How does a small protein grip a helical surface where leucine, methionine, cysteine and tyrosine side chains lie alongside charged ones? It has to cover nonpolar atoms without leaving polar groups cut off from both water and a partner. Regulatory protein FanA, from Enterobacterales, poses this problem to a 65-residue helical minibinder.

Target sequence: MDWLSKDEYLFREKNGHLIKGMVHKEHFRLLIELSNIRSAKVIYALEGVLVNGMDVKHVCEVYGVTPSYFNRALRRMQEISYCTACMAQYY

Starting binder: MSEKEAKKVAKVGIKLAKYYLKRYKEEGGSPKMAAFLQEKIDELEQFPPEETIEQSREIIKELLQ

The predicted pose of the binder on its target:
């Protein structure tokens, strides 16, 4: 197994920091569940950016999410990811 | 880890333990073990944040075996 997986590489830069296009799909699904984000539009927009590497302005236009709302949701995802990284480092 | 940070991590730790307990049940885990670990999860909110973190990790470790 490659020690430089997308999720492990993210942890090296900042503990749990999510990088555009570098988040594995299964990891994204866990974070969404932990975040309690329910809006399908917001979920698709976040996945487009974090998993698929799409441009923020583009996903906001396509899915009908304001940039302000998207940024709040992204900040929530970053907070959750930080906390999960803190939990994982002691397994 | 600051007290404020520990509180945030502890809250996520509880959610994470609940998530893995759900997965354990879905994958055919022992009902007796699941009930025991559910009871342990229910007790987590009674602890100070750093104890909650430690207990959450132990529960998750058991669920991931």
């Amino acid at each position: 197994m490659d020690w430089l997986s997308k999720d492990e590489y993210l942890f090296r830069e900042k503990n749990g920091h999510l990088i555009k296009g570098m988040v594995h799909k299964e990891h994204f699904r866990l974070l969404i569940e932990l975040s309690n984000i329910r809006s399908a539009k917001v979920i698709y927009a976040l996945e487009g950016v974090l998993v698929n590497g799409m441009d923020v302005k583009h996903v906001c236009e396509v899915y009908g999410v304001t940039p302000s709302y998207f940024n709040r949701a992204l900040r929530r995802m970053q907070e959750i990811s930080y906390c999960t990284a803190c939990m994982a480092q002691y397994y | 880890m600051s007290e404020k940070e520990a509180k945030k991590v502890a809250k996520v730790g509880i959610k994470l333990a609940k998530y893995y307990l759900k997965r354990y049940k879905e994958e055919g885990g022992s009902p007796k073990m699941a009930a025991f670990l559910q009871e342990k999860i229910d007790e987590l909110e009674q602890f100070p944040p750093e104890e909650t973190i430690e207990q959450s990790r132990e529960i998750i470790k058991e669920l991931l075996q």

All structures and outcomes here are computed from models of the interface, not measured.

Along binder helix 1, E5 hydrogen-bonds to target Y82, while V9, V12, L16 and Y19 cover a patch that includes target L30, L34, C83, C86 and M87. Binder K15 hydrogen-bonds to the backbone of target L34, and binder K22 forms a salt bridge with target E33. Helix 3 contributes R57 and I60, near target Y91. Each trial mutates the template, meaning the best design so far, which is replaced only when a variant improves on it.

Trial 1. What does Y19→R do in binder helix 1?

Prediction: Predicted affinity falls sharply. The tyrosine rests against target L30 and E33, and with arginine the model finds no reliable binding arrangement. Arginine could in principle pair with the glutamate, but that apparently cannot replace the ring's packing.

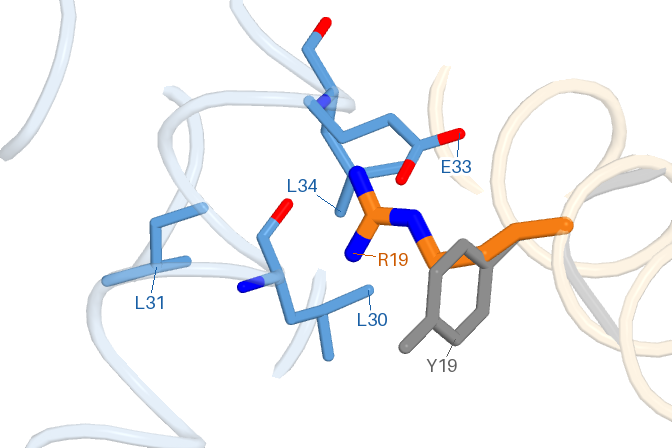
Y19→R overlaid on the template's pose near target L30, L31, E33 and L34, with the old side chain gray, the new one orange and target residues blue. Only one of the repeated predictions is pictured each time, with dashes for its possible hydrogen bonds; the text goes by what most predictions agree on, which may be fewer bonds.

Trial 2. How does R57→I, in helix 3, affect binding?

Prediction: It is predicted to weaken binding. The arginine hydrogen-bonds to the backbone of target C86 and M87 and lies against target Y90 and Y91. Isoleucine cannot make those bonds, and its branched shape may fit poorly, but the variant's placement is too uncertain to separate these explanations.

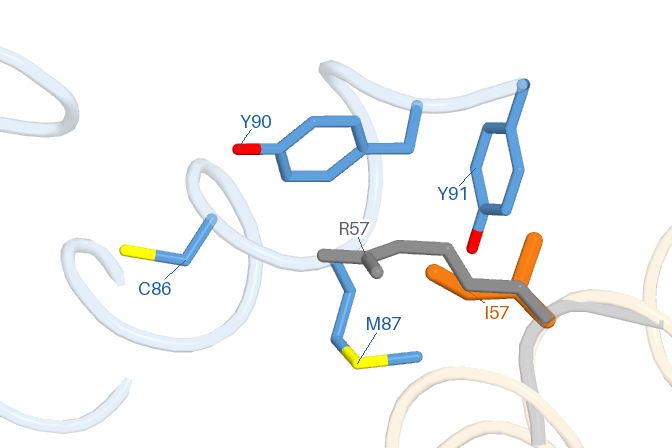
R57→I overlaid on the template's pose, with target C86, M87, Y90 and Y91.

Trial 3. What follows from Y20→L/E62→I?

Prediction: The binder is far less likely to bind, by the model, and has no dependable docked position. Y20, in helix 1, only grazes target L30, and E62, in helix 3, makes no lasting target contact. These contacts do not explain the loss.

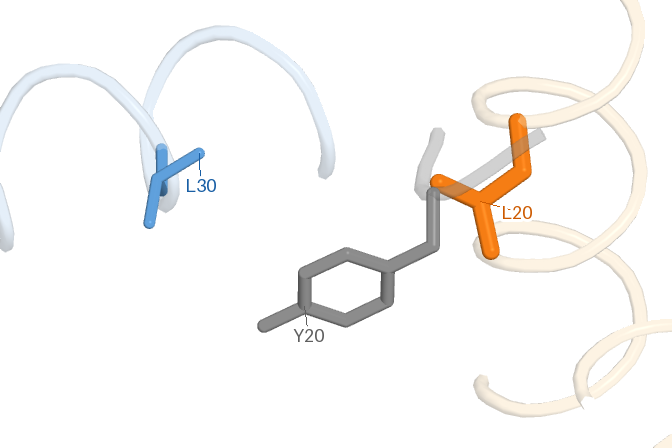
Y20→L beside target L30.

Trial 4. How does the binder fare with V12→M/Q38→E?

Prediction: Predicted affinity decreases greatly. V12, in helix 1, sits against target C83, whereas Q38, in helix 2, has no steady partner on the target. No convincing complex forms. Methionine may be too long for the valine's place, although the added negative charge could also matter.

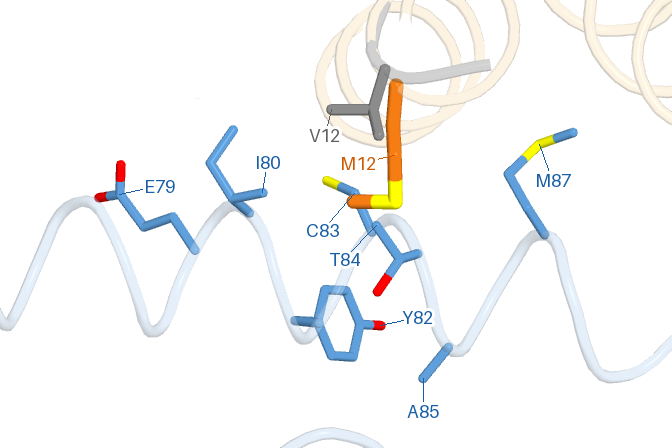
V12→M on the template's pose, among target residues including I80, Y82, C83, T84 and M87.

Trial 5. What is the effect of E5→S/I53→Y?

Prediction: The predicted effect is strongly negative. Binder E5 both touches and hydrogen-bonds to target Y82, and I53, in helix 3, brushes target M87. Serine may be too short or tyrosine too bulky, but the variant cannot be placed reliably and neither mutation is tested alone.

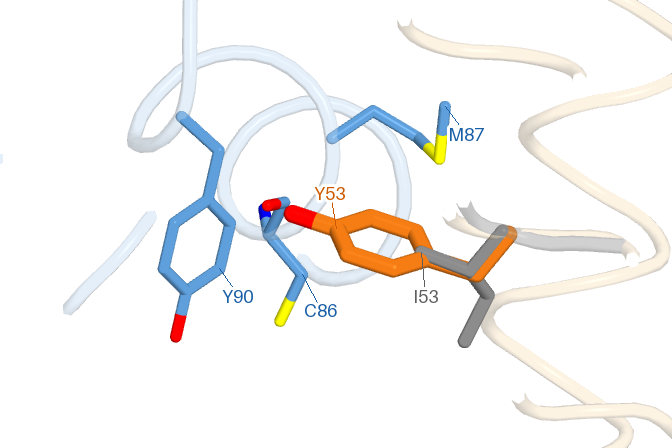
I53→Y on the template's pose, near target C86, M87 and Y90.

Trial 6. What happens with K61→R in helix 3?

Prediction: Predicted affinity rises. The lysine has no persistent target contact, whereas the arginine hydrogen-bonds to the backbone of target Y90. The charge is unchanged, so the gain probably comes from the guanidinium group's longer reach and additional donors. K61→R joins the template.

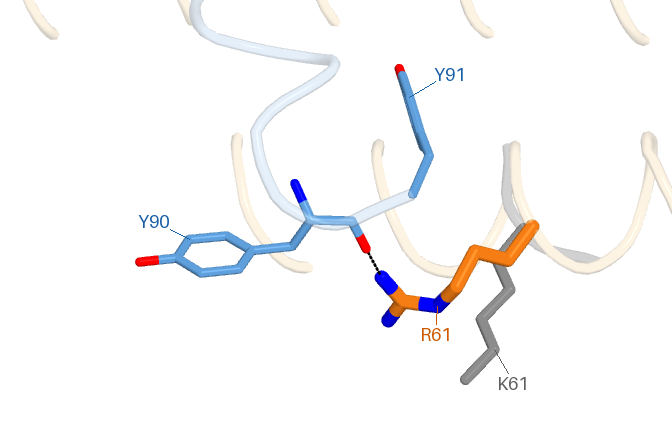
K61→R with target Y90 and Y91.

Trial 7. What does V9→W do to the template, which now carries R61?

Prediction: Predicted affinity falls steeply. The helix 1 valine nestles against target C83, C86 and M87. Tryptophan leaves the binder without a settled position, plausibly because its large indole holds the two helices apart.

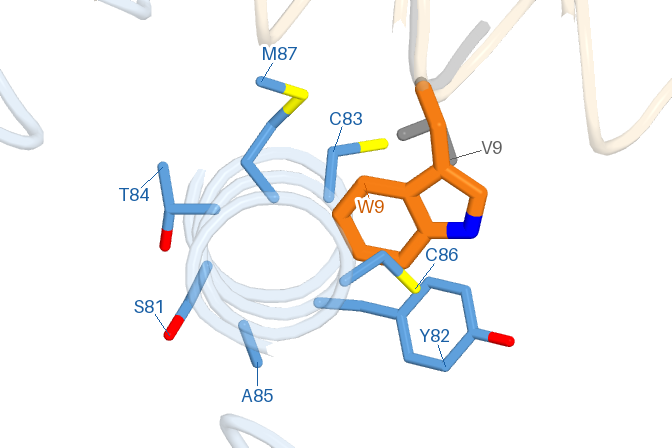
V9→W on the template's pose, beside target residues S81 through M87.

Trial 8. How does I53→W fare in helix 3?

Prediction: It is predicted to weaken binding greatly. In the current template, I53 lies against target M87, and with tryptophan no trustworthy complex emerges. Crowding by an aromatic ring would fit both this result and the tyrosine variant of trial 5.

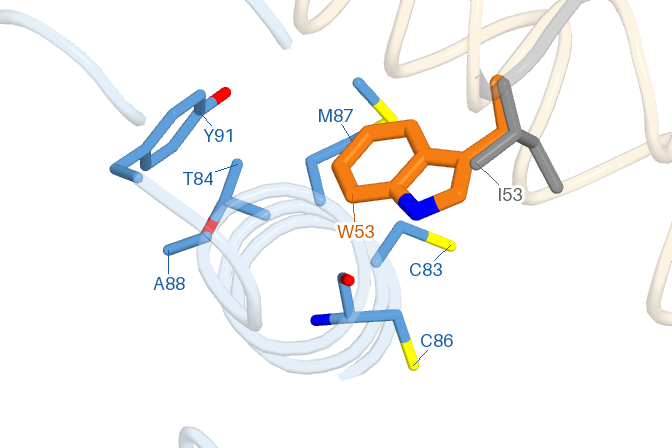
I53→W on the template's pose, with target residues including C83, C86, M87 and Y91.

Trial 9. What comes of E43→K/E62→I, in helices 2 and 3?

Prediction: Predicted affinity decreases sharply, and the binding arrangement becomes uncertain. Neither glutamate steadily touches the target, so direct contacts offer no explanation. The pair makes the binder more positive, which might disturb its own fold or its electrostatic match with FanA.

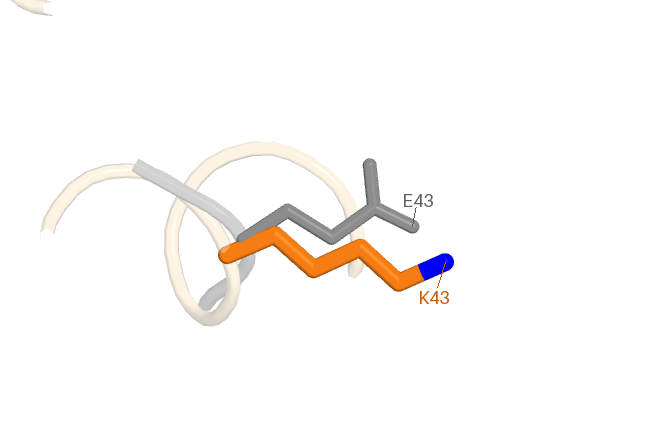
E43→K on the template's pose, with no target residue close enough to draw.

Trial 10. What does V9→T change in helix 1?

Prediction: By the model, the variant is much less likely to bind, and it cannot be docked with confidence. Threonine is nearly valine's shape, with a hydroxyl replacing a methyl. The likely cost is burying that polar group against target C83, C86 and M87.

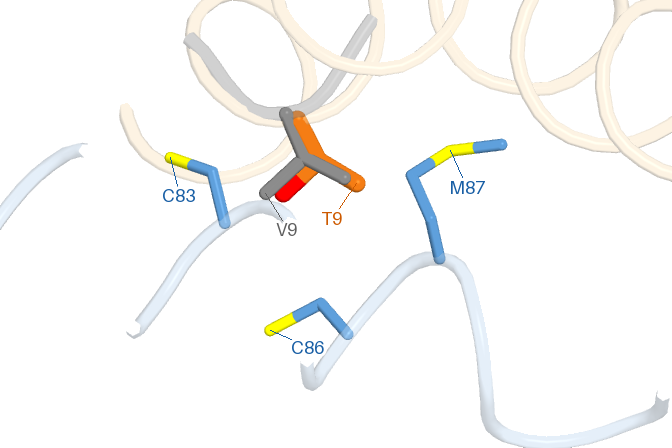
V9→T on the template's pose, facing target C83, C86 and M87.

Trial 11. How does V9→F compare with the template?

Prediction: The predicted effect is heavily negative, with no well-defined complex. Phenylalanine is nonpolar, like the valine that meets target C83, C86 and M87, but considerably larger. Together, the mutations here suggest that the site needs both small size and nonpolar character.

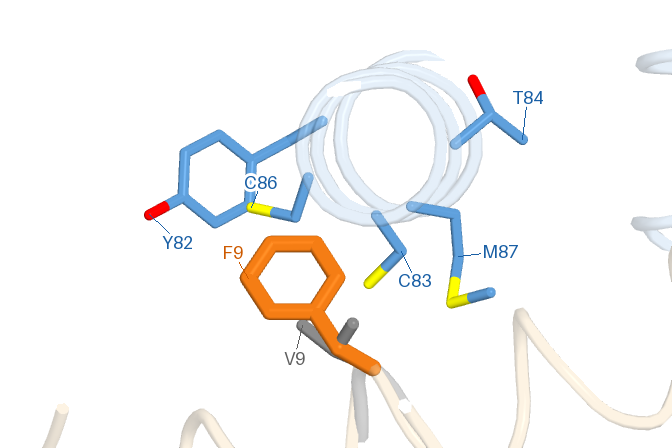
V9→F on the template's pose, with target Y82, C83, T84, C86 and M87.

Trial 12. What is the result of Y20→R in helix 1?

Prediction: Predicted affinity falls a long way, and the model cannot settle on a placement. The tyrosine's glancing contact with target L30 hardly accounts for this. Its ring may support the binder's own fold, an inference also consistent with the leucine variant of trial 3.

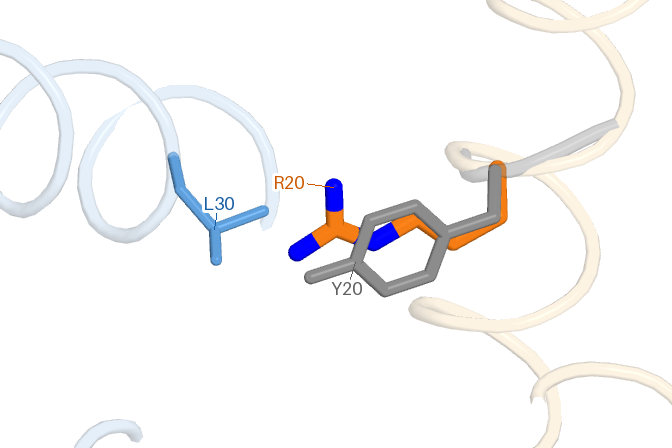
Y20→R on the template's pose, next to target L30.

Trial 13. What happens when helix 1 takes K15→L/L16→I?

Prediction: The pair is predicted to weaken binding severely. Binder K15 lies near the like charge of target R76, and binder L16 contacts target L30 and L34. Despite removing that repulsion, the variant has no reliable bound arrangement. Isoleucine's branching near the backbone might spoil the packing, but either mutation could be responsible.

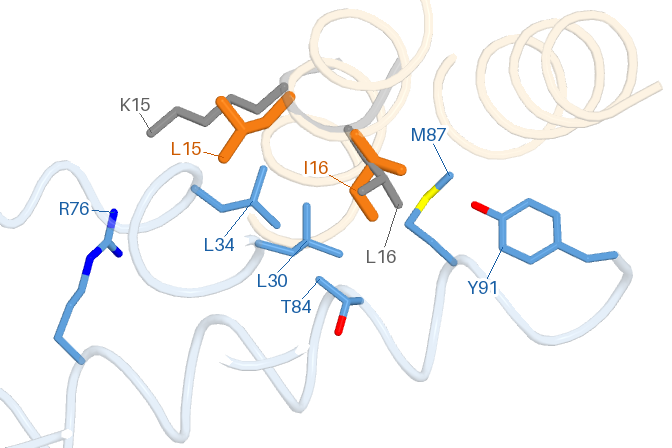
K15→L/L16→I on the template's pose, with target L30, L34, R76, T84, M87 and Y91.

Trial 14. How does A6→K, in helix 1, affect the design?

Prediction: Predicted affinity decreases greatly, leaving the complex poorly defined. A6 has no consistent target contact, so the interface does not explain the result. Another lysine in this lysine-rich helix might destabilize it.

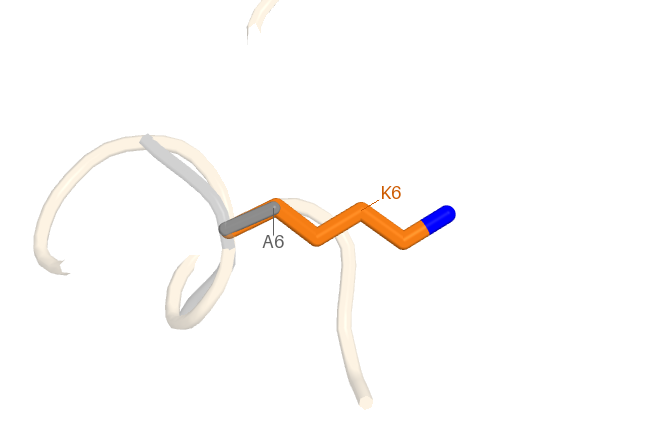
A6→K on the template's pose, with no target residue near enough to show.

Trial 15. What do G13→Y/L16→A do together in helix 1?

Prediction: The model makes binding far less likely and gives no credible docking. Binder G13 just reaches target M87, so a tyrosine there may lack room. Alanine is probably too short to keep the leucine's contacts with target L30 and L34. The two effects cannot be separated.

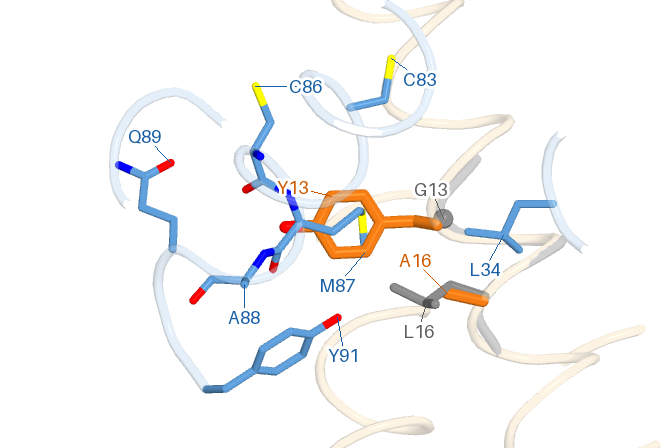
G13→Y/L16→A on the template's pose, with target residues including L34, C83, M87 and Y91.

Trial 16. What follows from K32→V/R57→A, in helices 2 and 3?

Prediction: Predicted affinity increases greatly. Binder position 32 makes no steady target contact before or after. A57 gives up the arginine's hydrogen bonds to the backbone of target C86 and M87, and its packing against M87, but still meets target Y90 and Y91. Elsewhere, binder L16 gains contact with target T84, binder I53 with target Y90, and binder R61 with target Y91.

A small residue may let the helices settle more snugly, as the isoleucine of trial 2 perhaps cannot. However, that trial lacks R61, and no variant isolates alanine from K32→V. Both mutations enter the template.

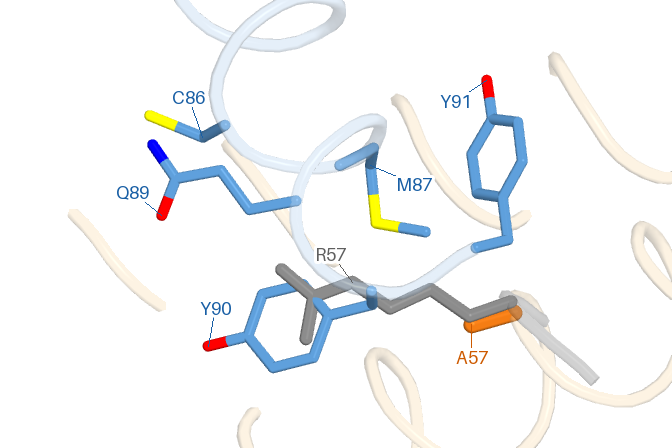
R57→A with target C86, M87, Q89, Y90 and Y91.

Trial 17. What does Y19→G do in helix 1 of this template?

Prediction: Predicted affinity falls. Glycine loses the tyrosine's contacts with target L30 and E33. The salt bridge from binder K22 to target E33 also disappears, as does the contact of binder L16 with target T84. The ring seems to help seat its neighbours, and glycine's flexibility may also loosen the helix.

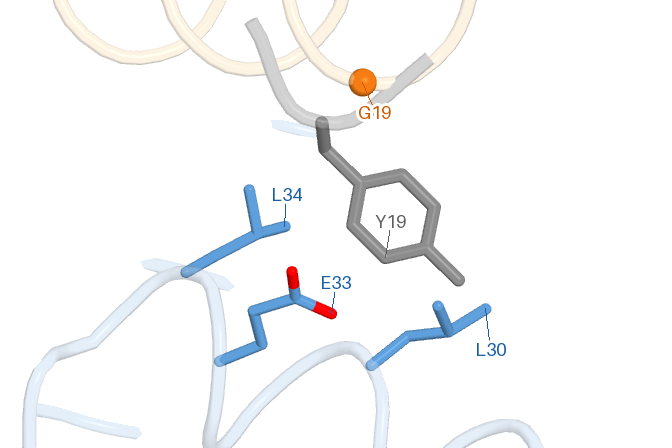
Y19→G with target L30, E33 and L34.

The best design is that of trial 16, which carries K32→V/R57→A/K61→R and has a confidently modelled interface with much higher predicted affinity than the start.

Final binder: MSEKEAKKVAKVGIKLAKYYLKRYKEEGGSPVMAAFLQEKIDELEQFPPEETIEQSAEIIRELLQ

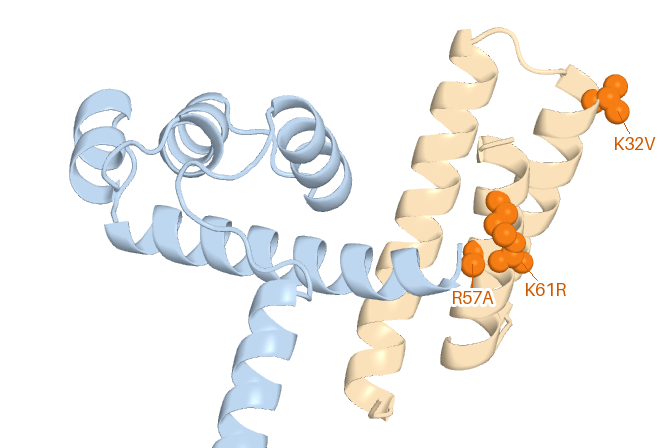
The whole final complex, with the target pale blue, the binder pale orange and side chains that differ from the start as orange spheres.

Against FanA, the predictions favor a closely fitted nonpolar stripe on binder helix 1. Position 9 needs a small nonpolar side chain, valine, against target C83, C86 and M87. Binder V12 and L16 extend the cover to target T84 and L34, and an aromatic Y19 suits target L30 and E33. Polar contacts flank the stripe, from binder E5 to target Y82, binder K15 to the backbone of target L34, and binder K22 to target E33.

On helix 3, they favor I53, A57, I60 and L64 packed around target M87, Y90 and Y91, with an arginine at binder position 61 reaching the backbone of target Y90. The case for alanine rests on its pairing with V32. The models argue against bulk or polarity at binder position 9, large rings at 53, and removing the tyrosine at 19 or 20. They also call for caution with added positive charge at positions such as 6 and 43, even though these make no steady contact with the target.